Target: protein kinase A anchor protein nuclear localisation signal domain-containing protein from Meyerozyma, possibly a single domain of it.

Target sequence: MNPFTSLAEQYASEEAQNNYRINRNDTQQKLLLENPAVNVDPVLAGTENDKRMSCCIVSRPDNPTKELISSIQHQLQSSISTEIWLTPPENLHMTLLEVAHSRPEKEIESLVHTLKPKMEAINSITVKGPVLKHPLLCFDANAVALSFTSSYPTHTKLRESLYDFVTHHGVDILPRYAGPSAHITIARFKEQLSTEDVKHMLKTIASINKSMPNHEWKITSASLSSGIIWYGQQGTMFQ

Starting minibinder sequence: SEEETEEDVKKKMEKRIKYYEKLMEAEEKRKAEGGDAAETAAVKQQAEFDFEFMMEFLQEKLEEVRAKQ

Predicted starting complex, target first:
């Protein structure tokens, strides 16, 4: 069954999309204020090597969106004393469809073989996709991301269409993150934050969201990326 | 049709429950096969939030459909 069909219906309006992300932020803020600790990423901390061979269909932001994100990243880092991991500009991406996560290399190679010849068709679907609007920072204990809303055709409608296309070509997928969020991860944690840093970060996020400029990003293309790509690395990339 | 029936809403609920159960089963299998426990916990936590949020929406829709009877 396509997990994006009901999401595309439930979150068809920008109001519904915005209500979801505000409610999610409220929940995450309560959790972080109750227990002011982040989840340190062991790969970014240097205590583990990333072995997660994966395959994803992604879009990468345009230059104006990268510039907005860079400005936000500097504001975030300036607000706290502990160094956080800021997603490099070349790594910034929005996952349209997670095809496979942390699977044997031969399985990933087989998926790439199947999907690489389909990328022209995937891009024909993607070019009909959303204009992403109304940026808002979203967060949890793992990451900070810039999220967007869209009017029809929505982000979730694009994901529904890509899921249908990929599965009709015999690729069986179960996306782990089949929620309504349209986001680009912009920061992660490579060491623990103090209680004061957590509180300052939350205040800074609220301040940035209050003054967020009006911004739009039109999704026009997709890439098939494979390899060790969890942190937005290009890996082996096809378009 | 322009109007959802009580049966239409219940079918959506059932499909969402089945998807959620498949995802939970897949994550437990990955953990049992040596997957990272913290990553599994993060995926499950997000999936639970999304599932509860969707089910609240569908329950409100069901009540709305019933009230029109």
């Amino acid at each position: 069954m396509n997990p994006f069909t009901s999401l595309a219906e439930q979150y068809a309006s920008e109001e519904a999309q915005n209500n979801y992300r505000i409610n999610r932020n409220d929940t995450q803020q309560k959790l972080l204020l109750e227990n002011p600790a982040v989840n340190v990423d062991p790969v970014l901390a240097g205590t583990e090597n990333d072995k997660r061979m994966s395959c994803c269909i992604v879009s990468r932001p345009d230059n104006p969106t990268k510039e907005l994100i860079s400005s936000i990243q500097h504001q975030l880092q300036s607000s706290i004393s502990t160094e956080i991991w800021l997603t490099p500009p070349e790594n910034l991406h929005m996952t349209l469809l997670e095809v496979a996560h942390s699977r044997p290399e031969k399985e990933i190679e087989s998926l790439v073989h199947t999907l690489k010849p389909k990328m022209e068709a995937i891009n024909s679907i993607t070019v009909k996709g959303p204009v992403l609007k109304h940026p808002l920072l979203c967060f949890d204990a793992n990451a900070v991301a810039l999220s967007f809303t869209s009017s029809y055709p929505t982000h979730t409608k694009l994901r529904e269409s890509l899921y249908d296309f990929v599965t009709h070509h015999g690729v069986d997928i179960l996306p782990r993150y089949a929620g309504p969020s349209a986001h680009i991860t912009i920061a992660r944690f490579k060491e623990q934050l103090s209680t004061e840093d957590v509180k300052h970060m939350l205040k800074t996020i609220a301040s940035i969201n209050k003054s967020m400029p009006n911004h739009e990003w039109k999704i026009t293309s997709a890439s098939l990326s494979s390899g060790i790509i969890w942190y937005g690395q290009q890996g082996t990339m096809f378009q | 049709s322009e109007e959802e029936t009580e049966e239409d809403v219940k079918k959506k609920m059932e499909k969402r429950i089945k998807y959620y159960e498949k995802l939970m089963e897949a994550e437990e299998k990955r953990k049992a096969e040596g997957g990272d426990a913290a990553e599994t916990a993060a995926v499950k936590q997000q999936a639970e939030f999304d599932f509860e949020f969707m089910m609240e929406f569908l329950q409100e829709k069901l009540e709305e459909v019933r009230a029109k009877q």

Every structure and binding outcome here was computed, and none was measured.

## Step 1: Positions 45, 53 and 54

With Gln45→Ile, Phe53→Thr and Met54→Tyr in its second helix, the binder was predicted to fall far short of the baseline, the starting design. Gln45 had grazed target Leu31, Phe53 had rested against target Tyr11, Tyr20 and Asn23, and Met54 against target Ser6, Leu7 and Gln10. No reliable complex emerged, and no single substitution could be blamed.

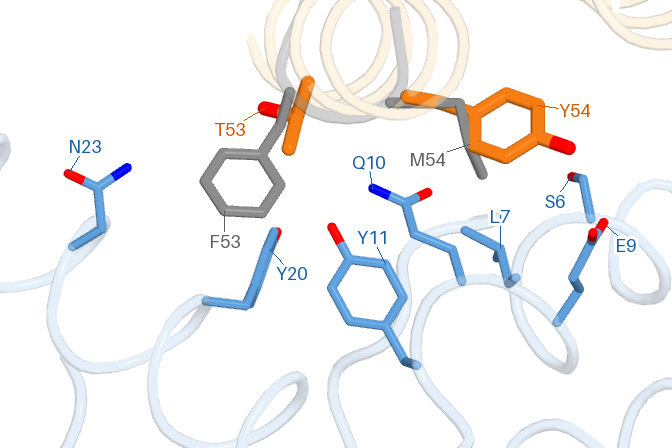
Met54→Tyr and Phe53→Thr near target Leu7, Gln10, Tyr11 and Tyr20, with old side chains gray, new ones orange and target residues blue. Only one of the repeated predictions is pictured each time, with dashes for its possible hydrogen bonds; some don't hold up in repeat predictions, and the text doesn't count them.

## Step 2: Position 39

Next to the baseline, the Glu39→Pro variant was predicted to bind worse. This second-helix glutamate had formed salt bridges with target Arg52 and Arg176 and a hydrogen bond with His101. Proline merely leaned against Arg52, so losing the charge pairing probably mattered.

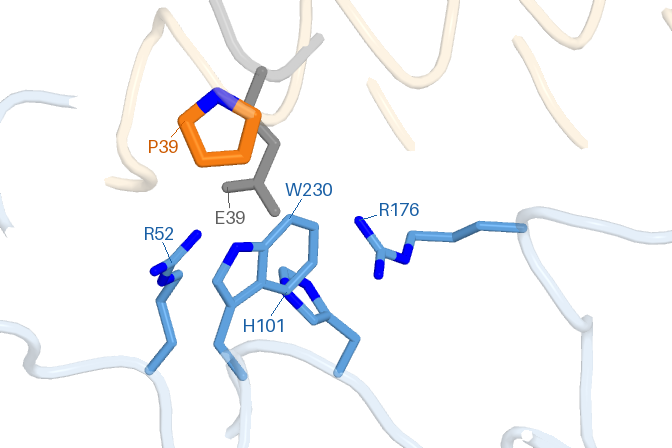
Glu39→Pro with target Arg52, His101 and Arg176.

## Step 3: Position 50

Asp50→Tyr, in the second helix, sharply reduced predicted binding. Aspartate had hydrogen-bonded to target Tyr20, whereas the variant could not be placed with confidence. The ring may have been too bulky for this polar site.

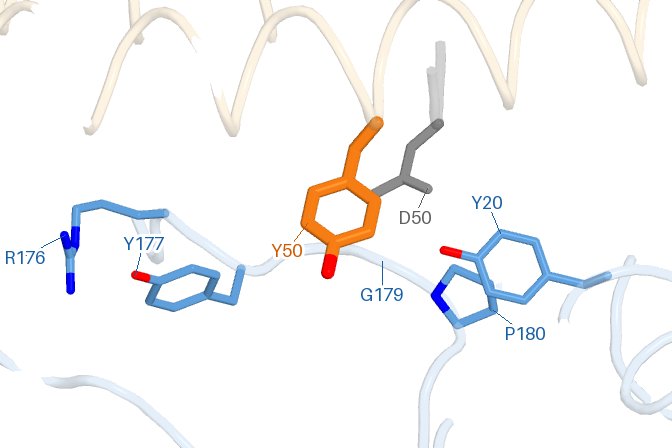
Asp50→Tyr with target Tyr20, Tyr177 and Gly179.

## Step 4: Position 50

The Asp50→Glu variant behaved as a weaker binder in the prediction. Glutamate kept the charge but lay against target Gly179, giving up the bond to Tyr20. Side-chain length therefore seemed important here.

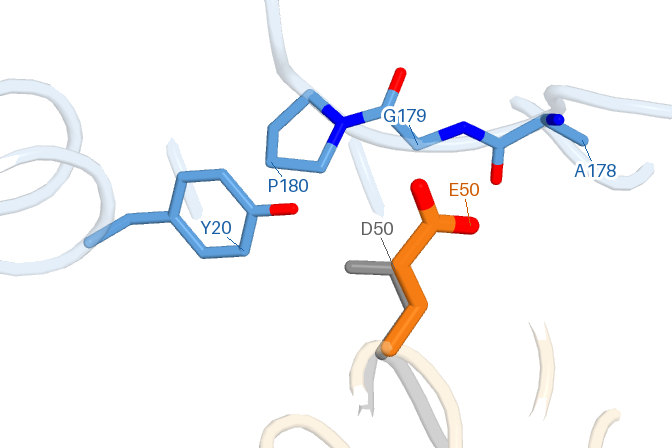
Asp50→Glu with target Tyr20 and Gly179.

## Step 5: Positions 46, 49 and 53

With Gln46→Arg, Phe49→Leu and Phe53→Trp in the second helix, the binder's modelled hold loosened. Arg46 stayed against target Tyr177 but lost glutamine's hydrogen bonds to Tyr20 and Arg24, and brought like charge near Arg24. Leu49 lost phenylalanine's contacts with target Tyr20, Arg24 and Thr27. Trp53 exchanged contact with target Tyr11 for a backbone hydrogen bond with Gln10. Although binder Phe57 and Lys61 newly engaged target Glu9, the losses around Arg24 plausibly counted for more.

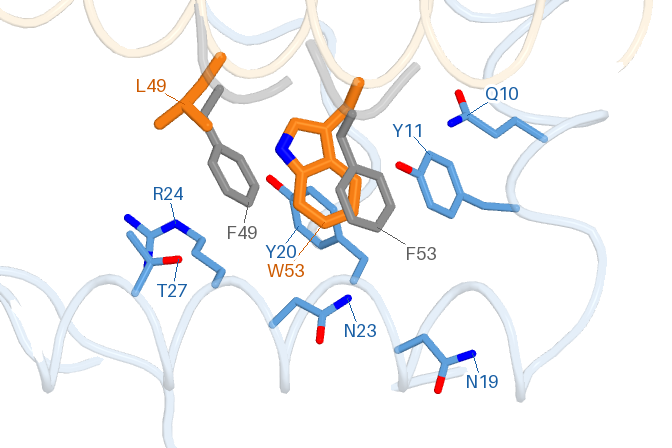
Phe53→Trp and Phe49→Leu with target Gln10, Tyr20, Asn23 and Arg24.

## Step 6: Positions 39 and 43

When the binder took on Glu39→Ala and Val43→Ala, its predicted engagement was severely impaired. Val43, a helical turn beyond Glu39, had nestled against target Arg176 and Tyr177. No dependable pose remained, perhaps because Arg176 lost both a charge partner and a nonpolar neighbour.

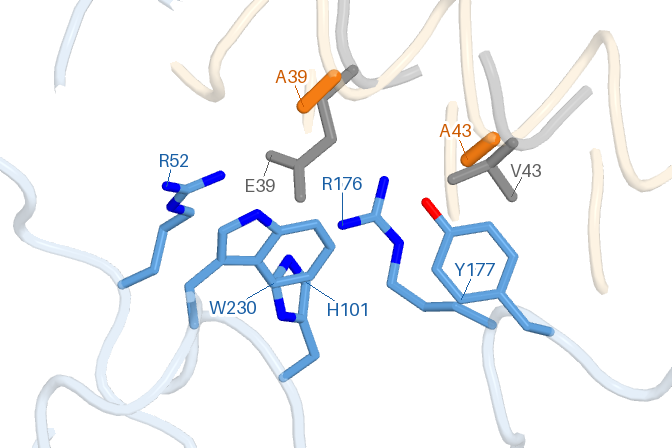
Glu39→Ala and Val43→Ala with target Arg52, Arg176 and Tyr177.

## Step 7: Position 39

The Glu39→Phe variant's predicted binding trailed the baseline by a wide margin. Its placement on the target became uncertain. Aromatic rings can stack on arginine, but this one apparently could not replace the salt bridges to target Arg52 and Arg176.

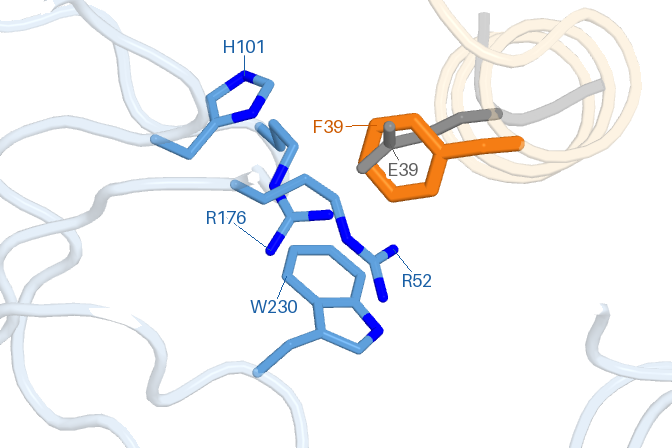
Glu39→Phe with target Arg52, His101 and Arg176.

## Step 8: Position 49

Compared with the baseline, the Phe49→Thr variant was expected to bind far worse. Threonine made no lasting contact where the ring had covered target Tyr20, Arg24 and Thr27. Binder Gln46 also lost its bond to target Tyr20, while Phe53 left target Tyr11 and Met54 left target Ser6. Despite some new contacts elsewhere, the ring appeared necessary for seating this stretch of helix.

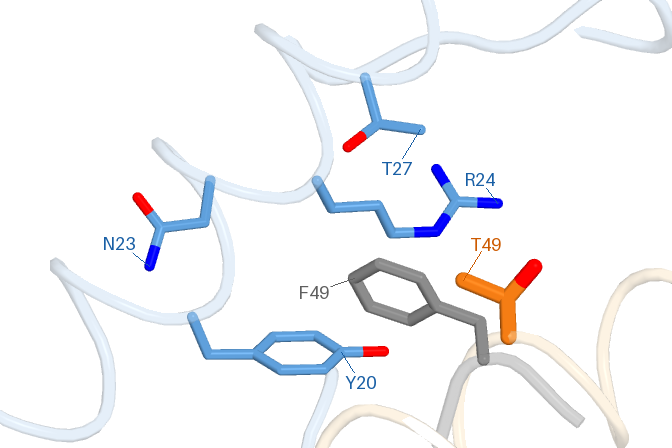
Phe49→Thr with target Tyr20, Arg24 and Thr27.

## Step 9: Positions 16, 26 and 27

Arg16→Gln, Ala26→Val and Glu27→Ala, all in the first helix, together reduced predicted binding. Arg16 had touched target Leu7 and hydrogen-bonded to the backbone of Pro3 and Ala178, whereas glutamine bonded only to Ser6. Positions 26 and 27 were marginal contacts at most, before and after. Binder Tyr19 left target Leu174 and moved its backbone bond from Pro175 to Ala178, suggesting a less favourably seated helix.

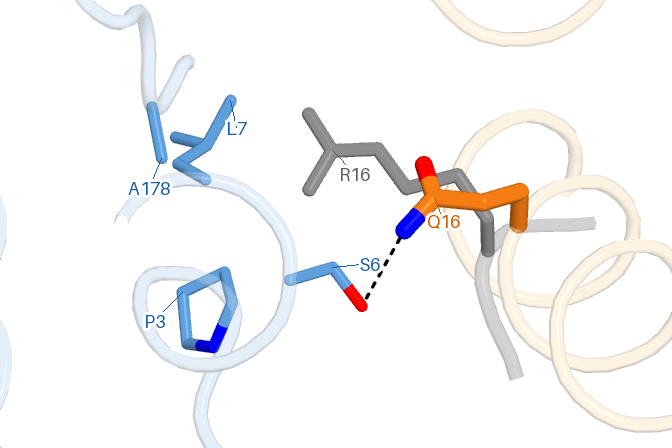
Arg16→Gln with target Pro3, Ser6, Leu7 and Ala178.

## Step 10: Positions 39 and 53

The variant carrying Glu39→Ser and Phe53→Asp was modelled as a poorer binder. Ser39 only brushed target His101 and Arg176, forming no salt bridges. Asp53 replaced the ring's packing with hydrogen bonds to target Gln10 and Tyr11. Losing Glu39 was a plausible cause, although the substitutions were not separated.

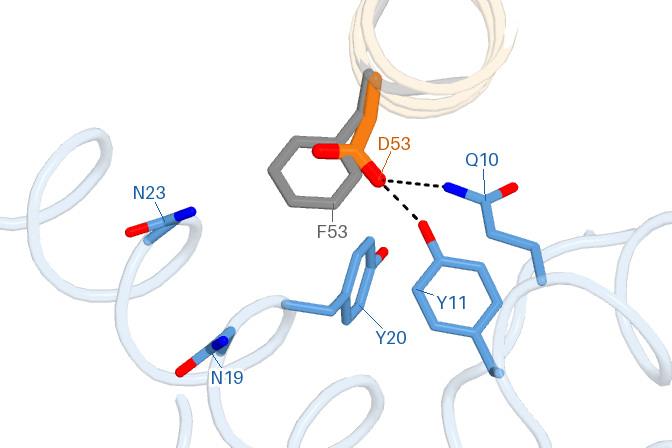
Phe53→Asp with target Gln10, Tyr11 and Tyr20.

## Step 11: Positions 14, 15 and 16

With Glu14→Ala, Lys15→Glu and Arg16→Trp in the first helix, the predicted hold tightened, and all three were carried into the baseline. Position 14 stayed clear of the target, and position 15 stayed against target Met1. Trp16 gave up arginine's bonds to the target backbone but covered Pro3, Ser6 and Leu7 and hydrogen-bonded to Ser6. Binder Leu23 gained contact with target Arg176, while Phe49 lost target Thr27. A broad ring may suit this largely nonpolar patch, but tryptophan's contribution was not isolated.

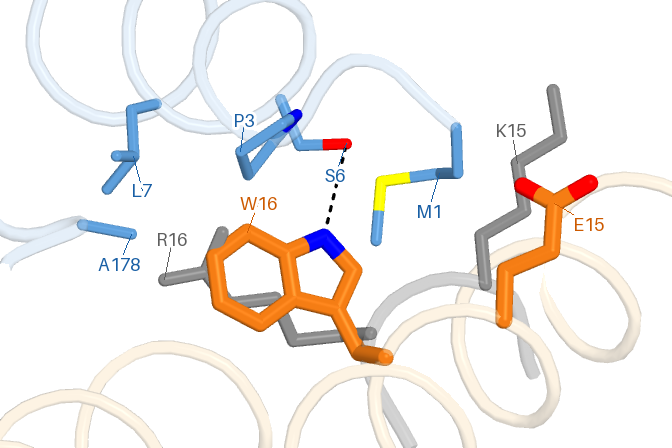
Arg16→Trp and Lys15→Glu with target Met1, Pro3, Ser6 and Leu7.

## Step 12: Positions 39, 53 and 54

Combining Glu39→Ser, Phe53→Asp and Met54→Gln impaired predicted engagement relative to the new baseline. Ser39 again lacked the salt bridges, and Asp53 again bonded to target Gln10 and Tyr11. Gln54 traded methionine's packing against target Ser6, Leu7 and Gln10 for a hydrogen bond to Ser6, which binder Trp16 no longer rested on. The new polar contacts apparently did not compensate.

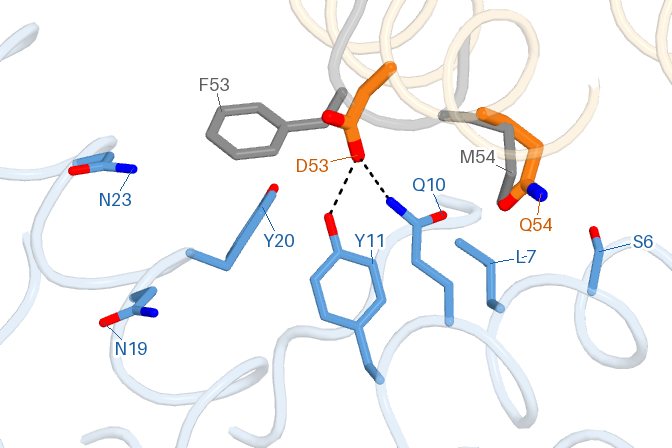
Phe53→Asp and Met54→Gln with target Ser6, Leu7, Gln10 and Tyr11.

## Step 13: Positions 15 and 49

The variant with Glu15→Met and Phe49→Gln greatly underperformed the baseline in predicted binding. Glu15 had contacted target Met1, and Phe49 target Tyr20 and Arg24, but the variant had no trustworthy pose. Step 8 made the missing ring the likelier cause.

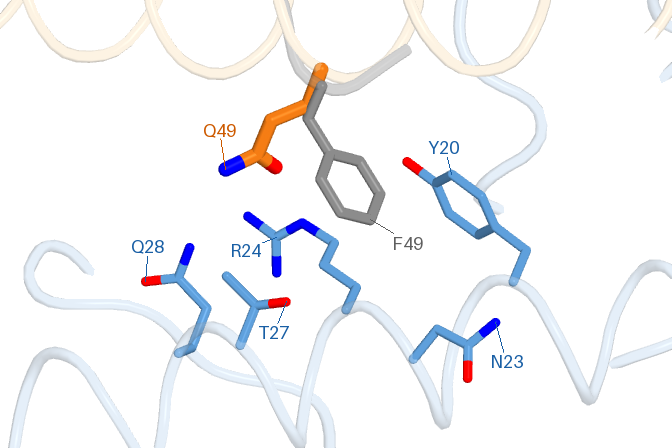
Phe49→Gln with target Tyr20, Arg24 and Thr27.

## Step 14: Positions 16 and 23

Beside the baseline, the variant with Trp16→Phe and Leu23→Asp was predicted to bind much worse. No convincing complex formed. Phenylalanine is smaller than tryptophan and cannot donate its hydrogen bond to target Ser6, while aspartate removed the first-helix leucine that had lain against target Arg176. Either change could have been responsible.

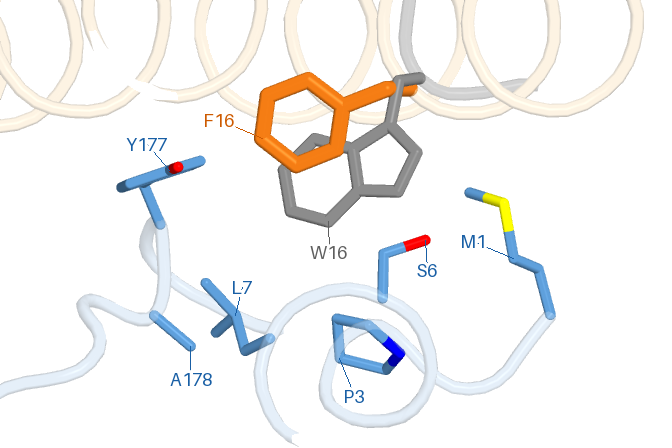
Trp16→Phe with target Pro3, Ser6 and Leu7.

## Step 15: Positions 19 and 54

Tyr19→Ala with Met54→Phe cut predicted binding substantially. Tyr19 had spanned target Met1, Pro3, Leu174 and Ala178 and hydrogen-bonded to the Pro175 backbone, and alanine kept none of this. Phe54 shifted from target Ser6 and Leu7 toward Tyr11, retaining Gln10. The first helix gained contacts with target Arg176 and Tyr177 but lost others with Met1, Pro3 and Ser6, consistent with a missing anchor.

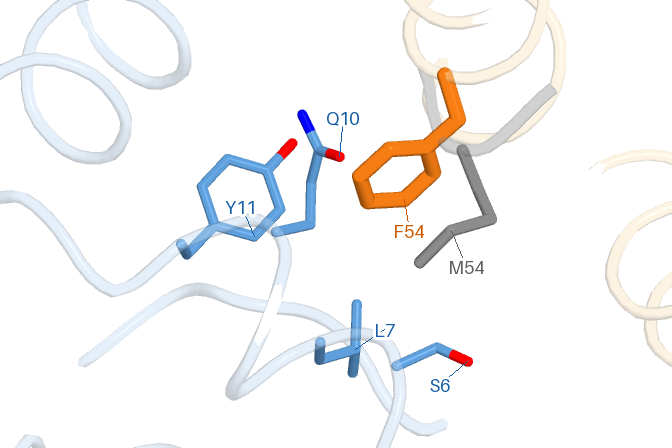
Met54→Phe with target Ser6, Leu7, Gln10 and Tyr11.

## Step 16: Positions 26 and 38

The variant with Ala26→Ser and Ala38→Asn behaved as an improved binder in the prediction and became the baseline. Position 26, in the first helix, still only skimmed target Leu174, and position 38, in the second, still had no stable contact. The contacts did not explain the gain.

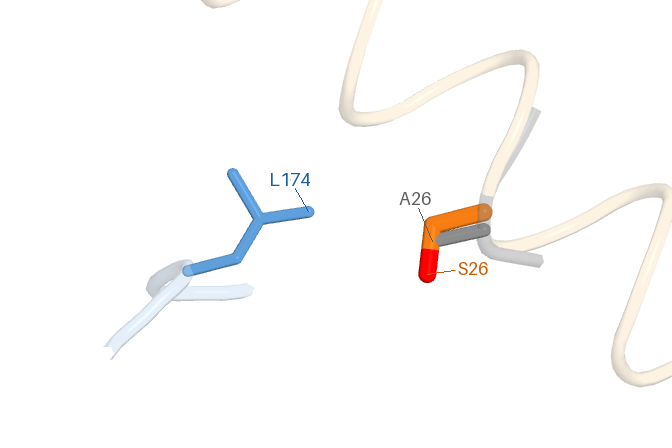
Ala26→Ser with target Leu174.

## Step 17: Position 53

With Phe53→Asn, the modelled hold tightened, and the substitution joined the baseline. By then, phenylalanine lay against only target Asn23 and made a backbone hydrogen bond with Gln10. Asparagine kept the bond and shed the packing, so no new contact accounted for the gain. The ring was evidently dispensable in this background; earlier replacements here had always come with other substitutions.

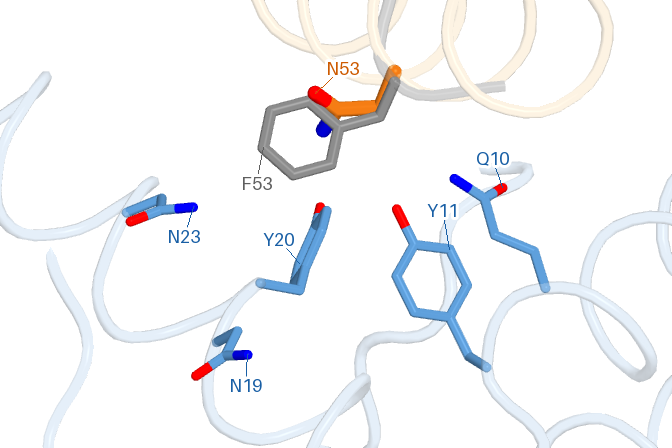
Phe53→Asn with target Gln10, Tyr20 and Asn23.

## Step 18: Position 50

On taking Asp50→Arg, the binder's expected engagement was heavily impaired. Arginine lay along target Tyr177, Ala178 and Gly179 instead of bonding to Tyr20. Binder Gln46 also lost its bonds to target Tyr20 and Arg24. As with tyrosine and glutamate, a larger side chain seemed unable to fill aspartate's role.

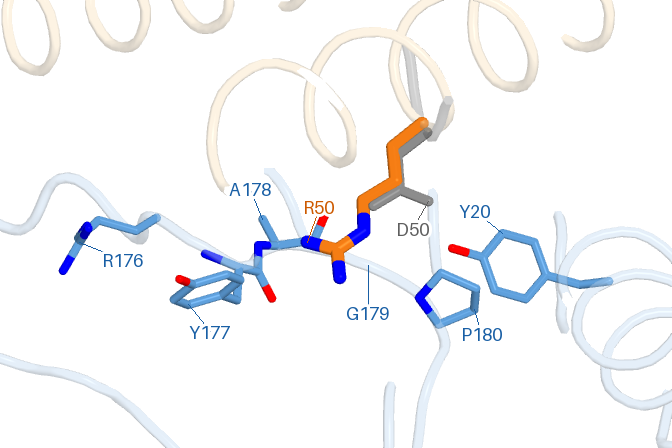
Asp50→Arg with target Tyr20, Tyr177, Ala178 and Gly179.

## The resulting design

The best design came from step 17 and carried Glu14→Ala, Lys15→Glu, Arg16→Trp, Ala26→Ser, Ala38→Asn and Phe53→Asn. It was predicted to bind far better than the start, with a confidently modelled interface.

Final sequence: SEEETEEDVKKKMAEWIKYYEKLMESEEKRKAEGGDANETAAVKQQAEFDFENMMEFLQEKLEEVRAKQ

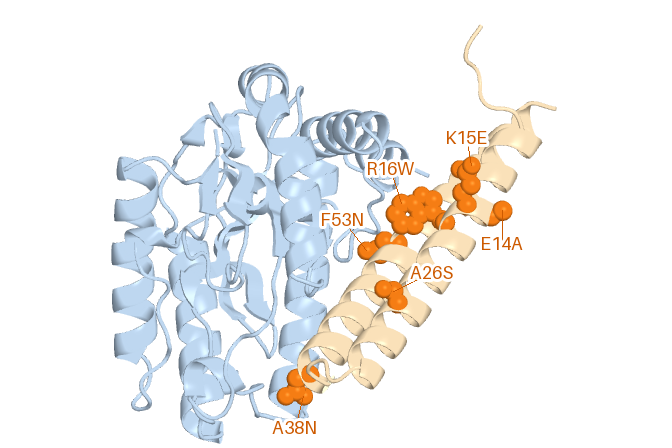
The whole final complex, with the target pale blue, the binder pale orange and side chains that differ from the start as orange spheres.

## What the target wants

The clearest evidence concerned the binder's second helix. The predictions favoured Glu39 as an acidic partner for target Arg52 and Arg176, an aromatic Phe49 against target Tyr20 and Arg24, and a short Asp50 hydrogen-bonded to target Tyr20. At position 53, a small, neutral asparagine was preferred to phenylalanine.

Other preferences rested on combined substitutions and were less certain. In the first helix, the predictions favoured broad rings: Trp16 over the target's N-terminal residues, and Tyr19 between target Met1 and the Leu174–Ala178 loop. They also supported nonpolar Leu23 and Val43 against target Arg176, hydrogen-bonding Gln46 facing target Tyr20 and Arg24, and flexible Met54 against target Ser6, Leu7 and Gln10.

The predictions argued against removing the charge at binder position 39, losing the ring at 49 or enlarging 50, and more tentatively against truncating Tyr19 or placing positive charge beside target Arg24.